# Fitting an antibody to the acidic face of a zinc-finger protein

Carboxylates are costly to cover: they hold water tightly, and a binder that displaces it generally has to offer hydrogen bonds or opposite charge in return. The site on this target, a bacterial transcription factor zinc-finger domain-containing protein, mixes such acidic side chains with aromatic rings, so polar and nonpolar needs sit side by side.

Target sequence, possibly one domain of the protein: MAPQRYQCPVCGYPDLPEPPYTAESGASYDICPSCGFEFGYDDEARGVTFEEWRAKWVAGGMKWSSRGLSAPPGWDPAAQLRTLGVQ

Starting antibody Fv: VH: QVQLVQSGAEVKKPGASVKVSCKASGYTFTDSAIHWVRQAPGQGLEWMGYIKPEIDITKYAQNFQDRVTMTRDTSISTAYMELSRLRSDDTAVYYCARYYTPTGTEKLEIYWGQGTTVTVSS VL: DIVMSQSPSSLSASVGDRVTITCKSSQSLFFPHHGINALAWYQQKPGKSPKLLIYWASSLQSGVPDRFSGSGSGTDFTLTISSLQPEDFATYYCQQLKEGFTFGQGTKLEIK

Predicted starting complex, target first:
Amino acid sequence: MAPQRYQCPVCGYPDLPEPPYTAESGASYDICPSCGFEFGYDDEARGVTFEEWRAKWVAGGMKWSSRGLSAPPGWDPAAQLRTLGVQ
Amino acid sequence: QVQLVQSGAEVKKPGASVKVSCKASGYTFTDSAIHWVRQAPGQGLEWMGYIKPEIDITKYAQNFQDRVTMTRDTSISTAYMELSRLRSDDTAVYYCARYYTPTGTEKLEIYWGQGTTVTVSS
Amino acid sequence: DIVMSQSPSSLSASVGDRVTITCKSSQSLFFPHHGINALAWYQQKPGKSPKLLIYWASSLQSGVPDRFSGSGSGTDFTLTISSLQPEDFATYYCQQLKEGFTFGQGTKLEIK
Repeated sequence: MAPQRYQCPVCGYPDLPEPPYTAESGASYDICPSCGFEFGYDDEARGVTFEEWRAKWVAGGMKWSSRGLSAPPGWDPAAQLRTLGVQ
Repeated sequence: QVQLVQSGAEVKKPGASVKVSCKASGYTFTDSAIHWVRQAPGQGLEWMGYIKPEIDITKYAQNFQDRVTMTRDTSISTAYMELSRLRSDDTAVYYCARYYTPTGTEKLEIYWGQGTTVTVSS
Repeated sequence: DIVMSQSPSSLSASVGDRVTITCKSSQSLFFPHHGINALAWYQQKPGKSPKLLIYWASSLQSGVPDRFSGSGSGTDFTLTISSLQPEDFATYYCQQLKEGFTFGQGTKLEIK
């Protein structure tokens, strides 16, 4: 059985190891490797919206954010983003 | 000029519910969290929770978890806080607030509503 | 919830005094990826909404006199007023901005 993975609500990245938010524990404080959003910091502490971060990431060319984790082979950020249905 | 305008004062009996509104203007409402804070007479500030309008996520302070509901209507840029099973120690001024750090700055901006007095009397 | 503990609960002081108020959190307020502590300080006068003085533990809000300063990190934080003025008699609150946005109990600063 494959481990459960979770989608980033900002950019659509499909393979977060933990849910970004839960009712029980709140934010994960994970950083999405695709768009760089930190759950609990950028939205809660700083008040930055998902739409504002997404727009900046898109305008900046949808670049892979993580320096420690390589982008998956064949990574297609536009296709990834379309899986959110926010167009 | 960000503004948060709250509904008017309320008088309630114990056991009732109250729903306070907070209408936002001067920014894009849908993705900014709205926090609710109350202050009983002569007492300190008490954080009640927030609502994030972009996803169906609320977070409530433990003391309010079973009595508070926070909702919003994006078509009119309005957040709501409903507190049920009121008791006399729920008498307070209730504030909505927007906490925001603009992109590209470290400056925290906080915008408060004018406050809504709720009186619960037997 | 992160519990915030302020001390003292009340304080009497004279104009010109140096005043310190402390705040402790039950969990670290530090964001290591950003190097910031998510802690704010407020002044509140009767009948008024709270006024932000300090954010991110040590950053002075625009229009706040520089006699106000904030320090500390992790779980231990201090608000200092270097030379107390008549308009500084108020109640002061800390607030954590990391998980929820809980407040300390407040410190009432009274004229001696």

Residues are numbered sequentially along each chain, without an antibody numbering scheme. All structures and binding outcomes here come from computational prediction, and none is measured. Each variant is made from and compared with the incumbent, the best design so far.

## The loops around target Glu44, Arg46 and their neighbours

Q: What follows from heavy-chain Lys59→Arg / light-chain Gly100→His? The lysine, in CDR-H2, grazes target Glu44, while the glycine, in CDR-L3, hydrogen-bonds to it through the backbone.

A: The predicted effect is negative, and the variant cannot be placed reliably on the target. Histidine may crowd the backbone bond, though the substitutions are not separated.

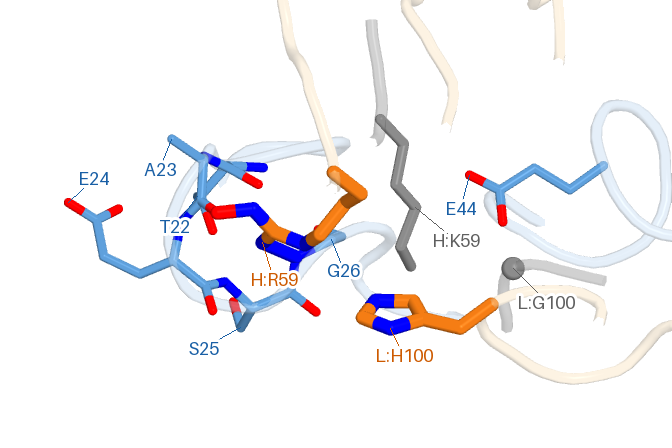
Heavy-chain Lys59→Arg / light-chain Gly100→His, with old side chains gray, new ones orange and target residues, including Glu24, Ser25 and Glu44, blue. Here and below, any dashes link polar atoms that lie close in one sampled model; a bond that most other predictions lack is treated as absent in the text.

Q: What about heavy-chain Thr30→Val / heavy-chain Tyr100→Pro / light-chain Gly100→Asp? The CDR-H1 threonine has no steady contact, the CDR-H3 tyrosine brushes target Arg46, Gly47 and Glu52, and the glycine bonds to target Glu44.

A: This variant is inferior by the score. No trustworthy pose emerges. Aspartate could repel target Glu44, or proline could distort CDR-H3.

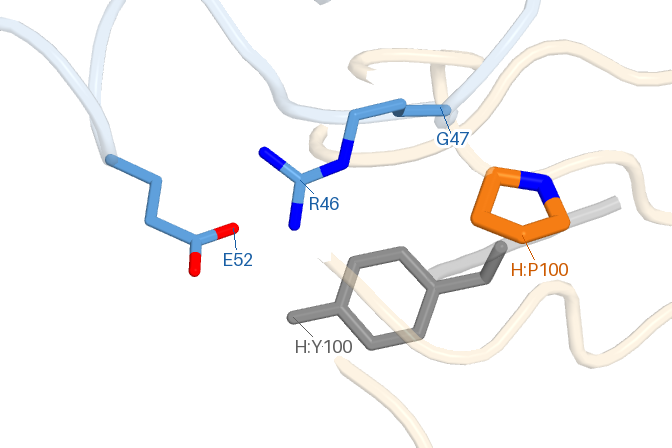
Heavy-chain Tyr100→Pro, overlaid on the incumbent's pose, with target Arg46, Gly47 and Glu52.

Q: How does heavy-chain Ile57→Phe / heavy-chain Tyr100→Asn / light-chain His34→Phe fare? The CDR-H2 isoleucine rests on target Tyr21, and the tyrosine makes only glancing contacts. The CDR-L1 histidine hydrogen-bonds to target Glu38 and lies against target Tyr41.

A: It is predicted to destabilize the complex, leaving the geometry uncertain. Phenylalanine cannot replace the histidine's hydrogen bond, which is one plausible cost.

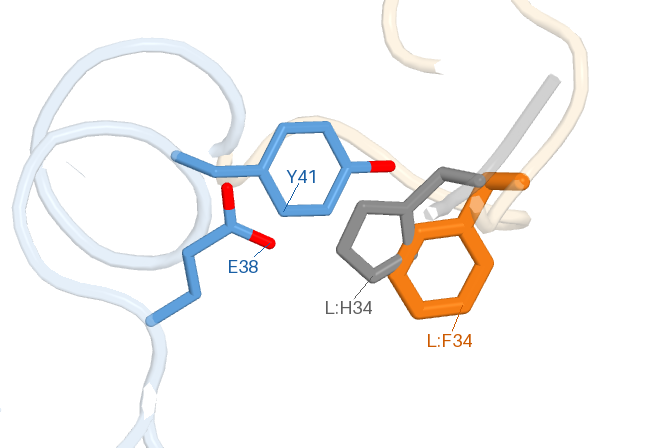
Light-chain His34→Phe, overlaid on the incumbent's pose, with target Glu38 and Tyr41.

Q: What comes of heavy-chain Thr101→Lys / light-chain Lys98→Ala? The CDR-H3 threonine contacts target Arg46 and hydrogen-bonds to its backbone. The CDR-L3 lysine lies along target Tyr29 and bonds to it through its own backbone.

A: The pair is expected to reduce affinity. Without a dependable pose, one can only suspect repulsion from target Arg46 or lost packing on target Tyr29.

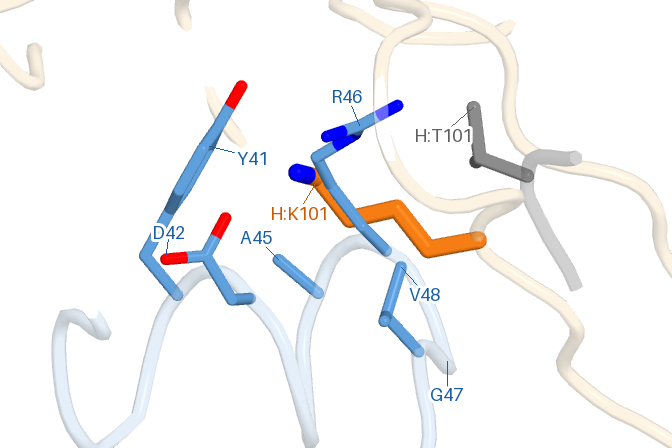
Heavy-chain Thr101→Lys, overlaid on the incumbent's pose, near target Ala45, Arg46 and Val48.

Q: Do aromatic rings suit the site in heavy-chain Glu54→Phe / light-chain Lys98→Tyr? The CDR-H2 glutamate touches target Phe50 near the like charge of target Glu51, and the lysine meets target Tyr29.

A: By the score the variant is inferior, so the starting design remains the incumbent. Its placement is unresolved, leaving no contacts to explain why removing a like charge is not enough.

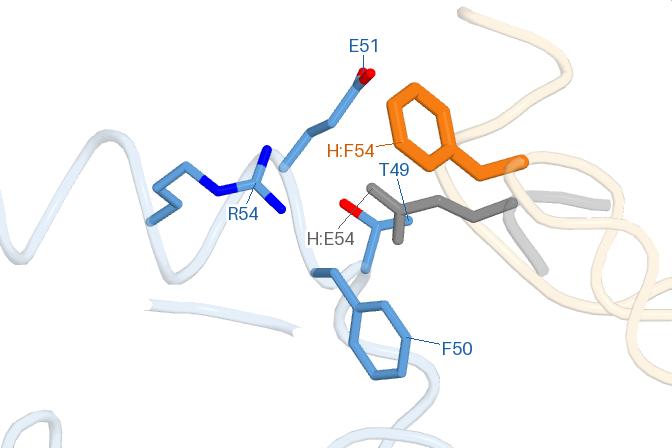
Heavy-chain Glu54→Phe, overlaid on the incumbent's pose, with target Thr49, Phe50 and Glu51.

Q: Light-chain Phe101, in CDR-L3, presses against target Glu44. What does Phe101→His do there?

A: It is predicted to stabilize the complex, and this variant becomes the incumbent. Histidine hydrogen-bonds to the backbone of target Glu44, probably satisfying a polar group that phenylalanine cannot. Elsewhere, target Glu52 gains packing from heavy-chain Tyr100, along with a nearby like charge from heavy-chain Asp31.

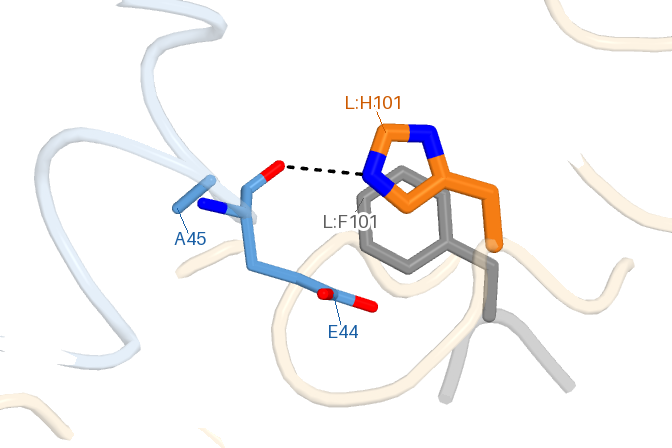
Light-chain Phe101→His with target Glu44 and Ala45.

## CDR-H2 and the light-chain contacts at target Tyr29

Q: What happens with heavy-chain Lys52→Phe / heavy-chain Asp56→Asn / light-chain Glu99→Lys? In CDR-H2, the lysine forms a salt bridge with target Asp43 and the aspartate has no lasting contact. The CDR-L3 glutamate skims target Tyr29 and Glu44.

A: The predicted effect is about neutral, and the incumbent stays. Phenylalanine lies against target Asp43, perhaps offsetting the lost bridge. Asparagine finds no steady partner, and the new lysine only brushes target Ser25, Tyr29 and Glu44.

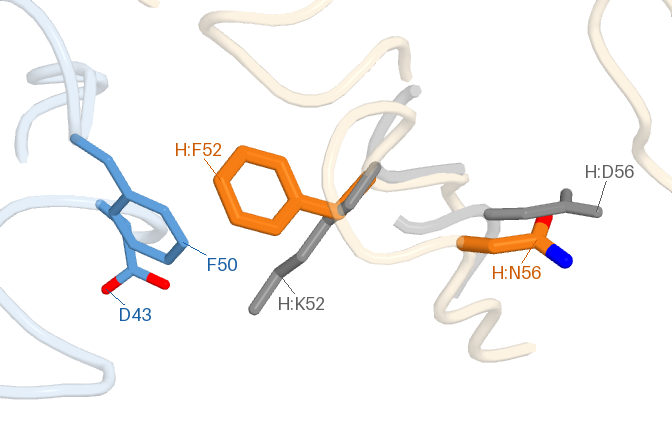
Heavy-chain Lys52→Phe / Asp56→Asn with target Asp43 and Phe50, the incumbent overlaid on the variant's pose.

Q: How does added positive charge fare in light-chain His33→Arg / Glu99→Lys? The CDR-L1 histidine sits against target Ile31, and the glutamate skims target Tyr29 and Glu44.

A: Affinity is expected to fall. Arginine keeps the histidine's contact and gains a salt bridge with target Glu38, but the pose shifts. The heavy chain gains packing on target Tyr21 and Thr49, while light-chain Phe31 and Lys98 lose theirs on target Gly40 and Tyr29, respectively. These losses may outweigh the new bridge.

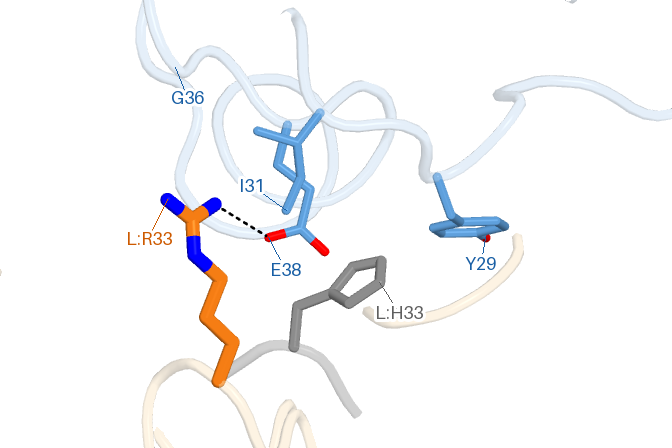
Light-chain His33→Arg with target Tyr29, Ile31 and Glu38.

Q: What of heavy-chain Tyr50→Met / heavy-chain Pro102→Leu / light-chain Phe31→Pro? The CDR-H2 tyrosine touches and hydrogen-bonds to target Glu44, the CDR-H3 proline grazes target Arg46, and the CDR-L1 phenylalanine nestles among target Tyr29, Gly40, Tyr41 and Ala45.

A: Together they are predicted to destabilize the complex. No convincing arrangement appears, plausibly because a hydroxyl and a well-packed ring disappear at once.

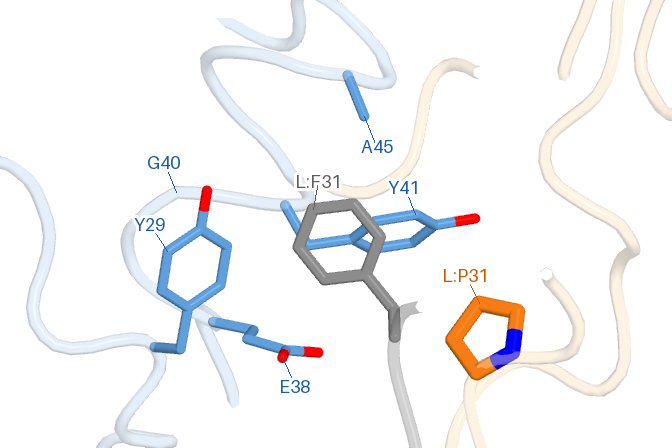
Light-chain Phe31→Pro with target Tyr29, Gly40, Tyr41 and Ala45.

Q: What does heavy-chain Lys52→Phe do alone, given the lysine's salt bridge to target Asp43?

A: The variant is roughly level by the score and is not adopted. The ring contacts target Asp43 and Thr49, suggesting that packing can stand in for this ion pair.

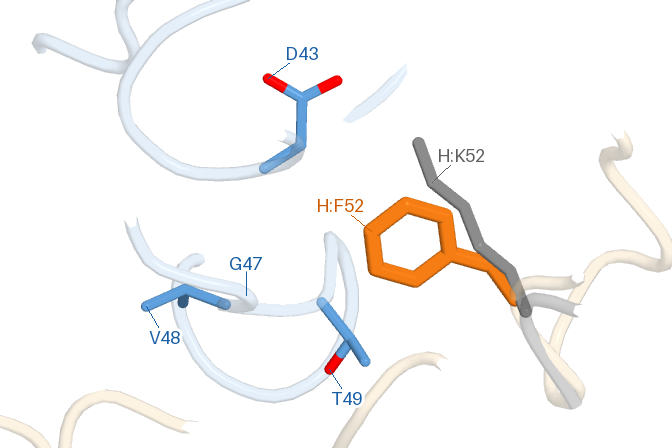
Heavy-chain Lys52→Phe with target Asp43 and Thr49.

Q: Where does heavy-chain Tyr50→Lys / heavy-chain Leu108→Ile / light-chain Lys98→Phe lead? The tyrosine bonds to target Glu44, the CDR-H3 leucine just reaches target Ala45, and the lysine leans on target Tyr29.

A: The predicted effect is strongly negative, with no reliable pose. Despite its complementary charge, lysine may not reproduce the tyrosine's fit against target Glu44, but the other substitutions could also be responsible.

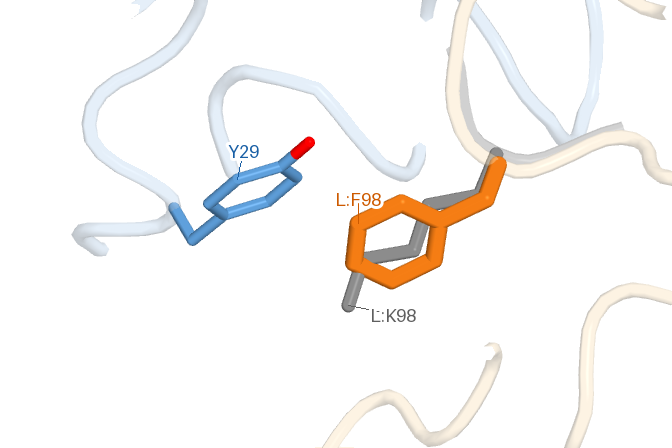
Light-chain Lys98→Phe, overlaid on the incumbent's pose, with target Tyr29.

Q: And light-chain Glu99→Lys by itself, where the glutamate lightly touches target Tyr29 and Glu44?

A: It is expected to reduce affinity. Lysine keeps those faint contacts and adds another with target Ser25. The contacts explain neither this result nor why the earlier triple substitution containing it comes out level.

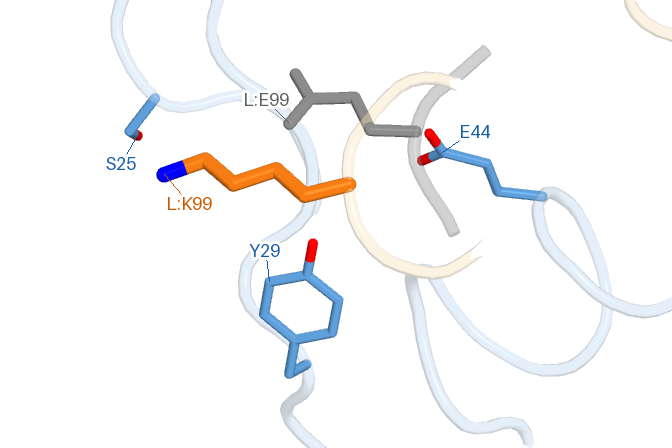
Light-chain Glu99→Lys with target Ser25, Tyr29 and Glu44.

## The heavy chain near target Tyr21 and Asp43

Q: Heavy-chain Ile57 touches target Tyr21 in the starting design but has no steady contact in the incumbent. What does Ile57→Leu change?

A: Predicted affinity is essentially unchanged, and the incumbent stands. Leucine makes no persistent contact either, which probably explains the indifference.

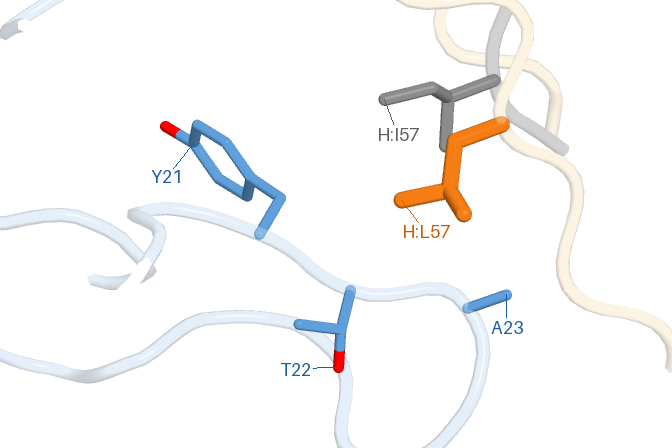
Heavy-chain Ile57→Leu with target Tyr21, Thr22 and Ala23, the incumbent overlaid on the variant's pose.

Q: What about heavy-chain Ala33→Met / Ile57→Leu? Neither the CDR-H1 alanine nor the isoleucine steadily touches the target.

A: This variant is superior by the score, and both substitutions carry forward. Methionine reaches target Asp43, Glu44 and Gly47, while leucine remains disengaged. Since leucine alone is neutral, the gain likely comes from methionine's long, flexible side chain filling space that alanine leaves empty.

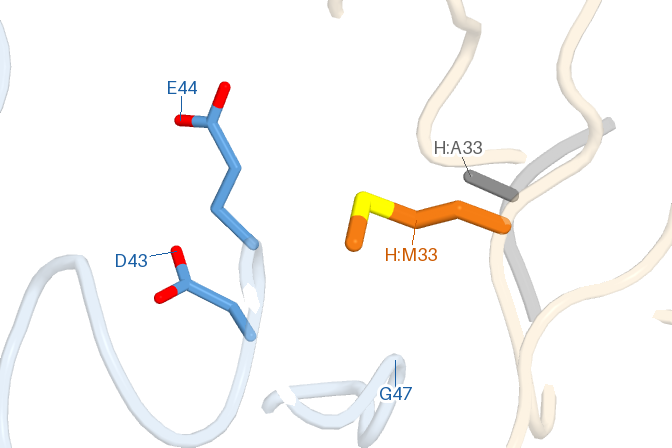
Heavy-chain Ala33→Met with target Asp43, Glu44 and Gly47.

## The backbone contacts of CDR-H3 and CDR-L3

Q: How does heavy-chain Thr105→Trp / light-chain Phe31→Met compare? The CDR-H3 threonine's backbone hydrogen-bonds to target Arg46, and the phenylalanine sits among target Tyr29, Gly40, Tyr41 and Ala45.

A: It is predicted to destabilize the complex greatly, and its binding mode is unclear. Tryptophan may be too bulky, or methionine may poorly replace a flat ring between tyrosines.

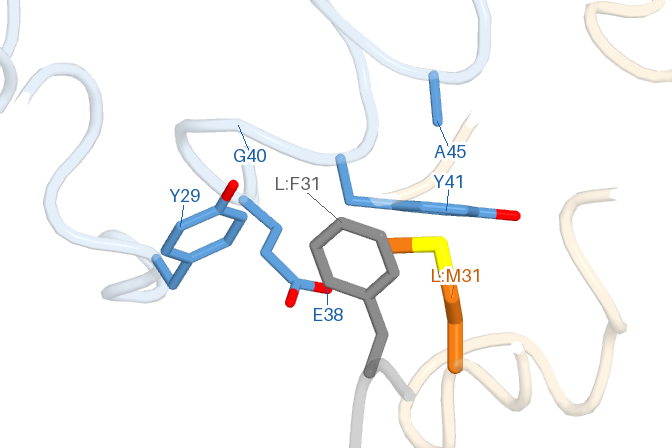
Light-chain Phe31→Met with target Tyr29, Gly40, Tyr41 and Ala45.

Q: What does light-chain Gly100→Asn do on its own, where the glycine's backbone bonds to target Glu44?

A: It is expected to reduce affinity sharply, and no credible pose remains. Glycine permits close approaches and unusual backbone angles, and this loop may need either. That reading also fits the histidine and aspartate variants.

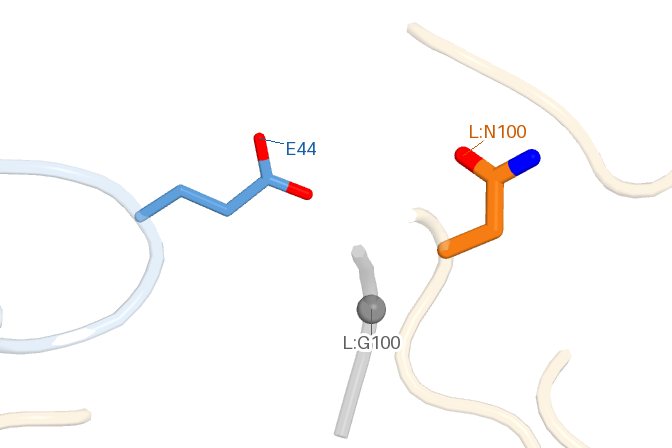
Light-chain Gly100→Asn with target Glu44.

Q: What results from heavy-chain Thr101→Ser / light-chain His101→Asn? The threonine contacts target Arg46 and bonds to its backbone, and the histidine bonds to the backbone of target Glu44.

A: The variant is far inferior by the score and cannot be positioned with confidence. Both replacements can still form hydrogen bonds, so altered shape or reach at either position may be the cause.

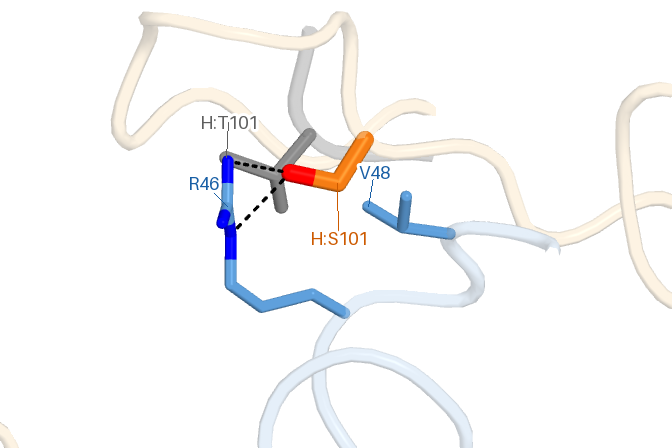
Heavy-chain Thr101→Ser with target Arg46 and Val48.

Q: What follows from heavy-chain Ser32→Ala / Tyr100→Trp / Thr101→Ala? The CDR-H1 serine grazes target Gly47 and Thr49, the tyrosine now touches and hydrogen-bonds to target Glu52, and the threonine holds target Arg46 through backbone and side chain.

A: The predicted effect is positive, and this variant becomes the incumbent. Tryptophan keeps a hydrogen bond to target Glu52, while heavy-chain Ala32 only brushes target Thr49. Heavy-chain Ala101 lacks the hydroxyl but retains the packing and backbone pairing with target Arg46, and its backbone makes a further bond to that arginine.

Elsewhere, heavy-chain Lys52 meets target Tyr21, and heavy-chain Asp31 meets target Thr49 near the like charge of target Glu51. The threonine hydroxyl seems dispensable in this setting, though no single substitution can claim the gain.

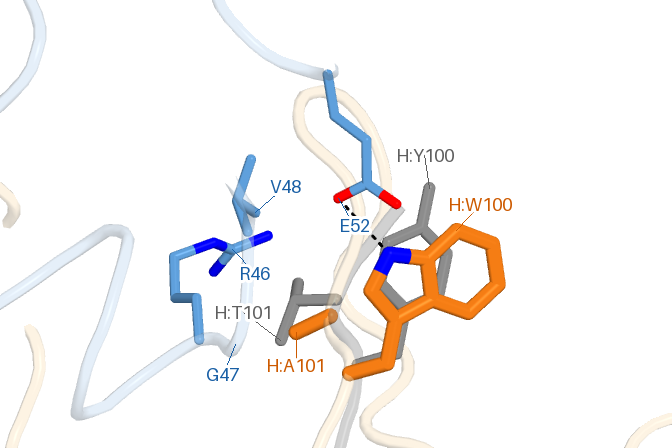
Heavy-chain Tyr100→Trp / Thr101→Ala with target Arg46, Gly47, Val48 and Glu52.

## The whole interface

The best design overall carries heavy-chain Ser32→Ala / Ala33→Met / Ile57→Leu / Tyr100→Trp / Thr101→Ala and light-chain Phe101→His. It is far superior to the start by the score, and its interface is predicted with moderate confidence.

Final sequence: VH: QVQLVQSGAEVKKPGASVKVSCKASGYTFTDAMIHWVRQAPGQGLEWMGYIKPEIDLTKYAQNFQDRVTMTRDTSISTAYMELSRLRSDDTAVYYCARYWAPTGTEKLEIYWGQGTTVTVSS VL: DIVMSQSPSSLSASVGDRVTITCKSSQSLFFPHHGINALAWYQQKPGKSPKLLIYWASSLQSGVPDRFSGSGSGTDFTLTISSLQPEDFATYYCQQLKEGHTFGQGTKLEIK

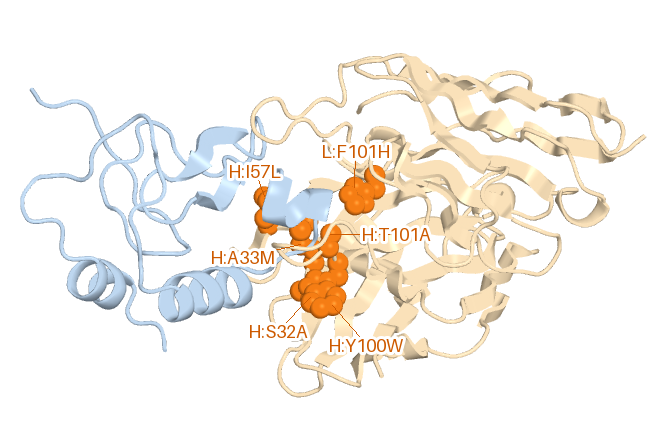
The final complex, with the target pale blue, the binder pale orange and side chains that differ from the start as orange spheres.

The predictions favor surrounding target Glu44 with well-fitted hydrogen-bond partners: the hydroxyl of heavy-chain Tyr50, the backbone of light-chain Gly100 and the polar ring of light-chain His101. A long nonpolar side chain, heavy-chain Met33, adds packing beside them. Target Arg46 is held largely by the backbone of heavy-chain Ala101, Pro102 and Thr105, while target Glu52 takes a hydrogen bond from heavy-chain Trp100 and a salt bridge from heavy-chain Arg98.

On the flanks, the favored design covers target Tyr29 and Tyr41 with the ring of light-chain Phe31, supported by light-chain Lys98 and His34, the latter also bonding to target Glu38. Nonpolar heavy-chain Ile55 covers target Tyr21 and Phe50. Heavy-chain position 52 accepts lysine or phenylalanine, and position 57 accepts isoleucine or leucine.

The predictions argue most directly against replacing light-chain Gly100 or reversing the charge of light-chain Glu99 alone. Replacements of heavy-chain Tyr50 and light-chain Phe31, His34 and Lys98 also fare poorly, though only ever alongside other substitutions. Acidic as this site is, the predictions favor close packing and well-placed hydrogen bonds over simply adding positive charge.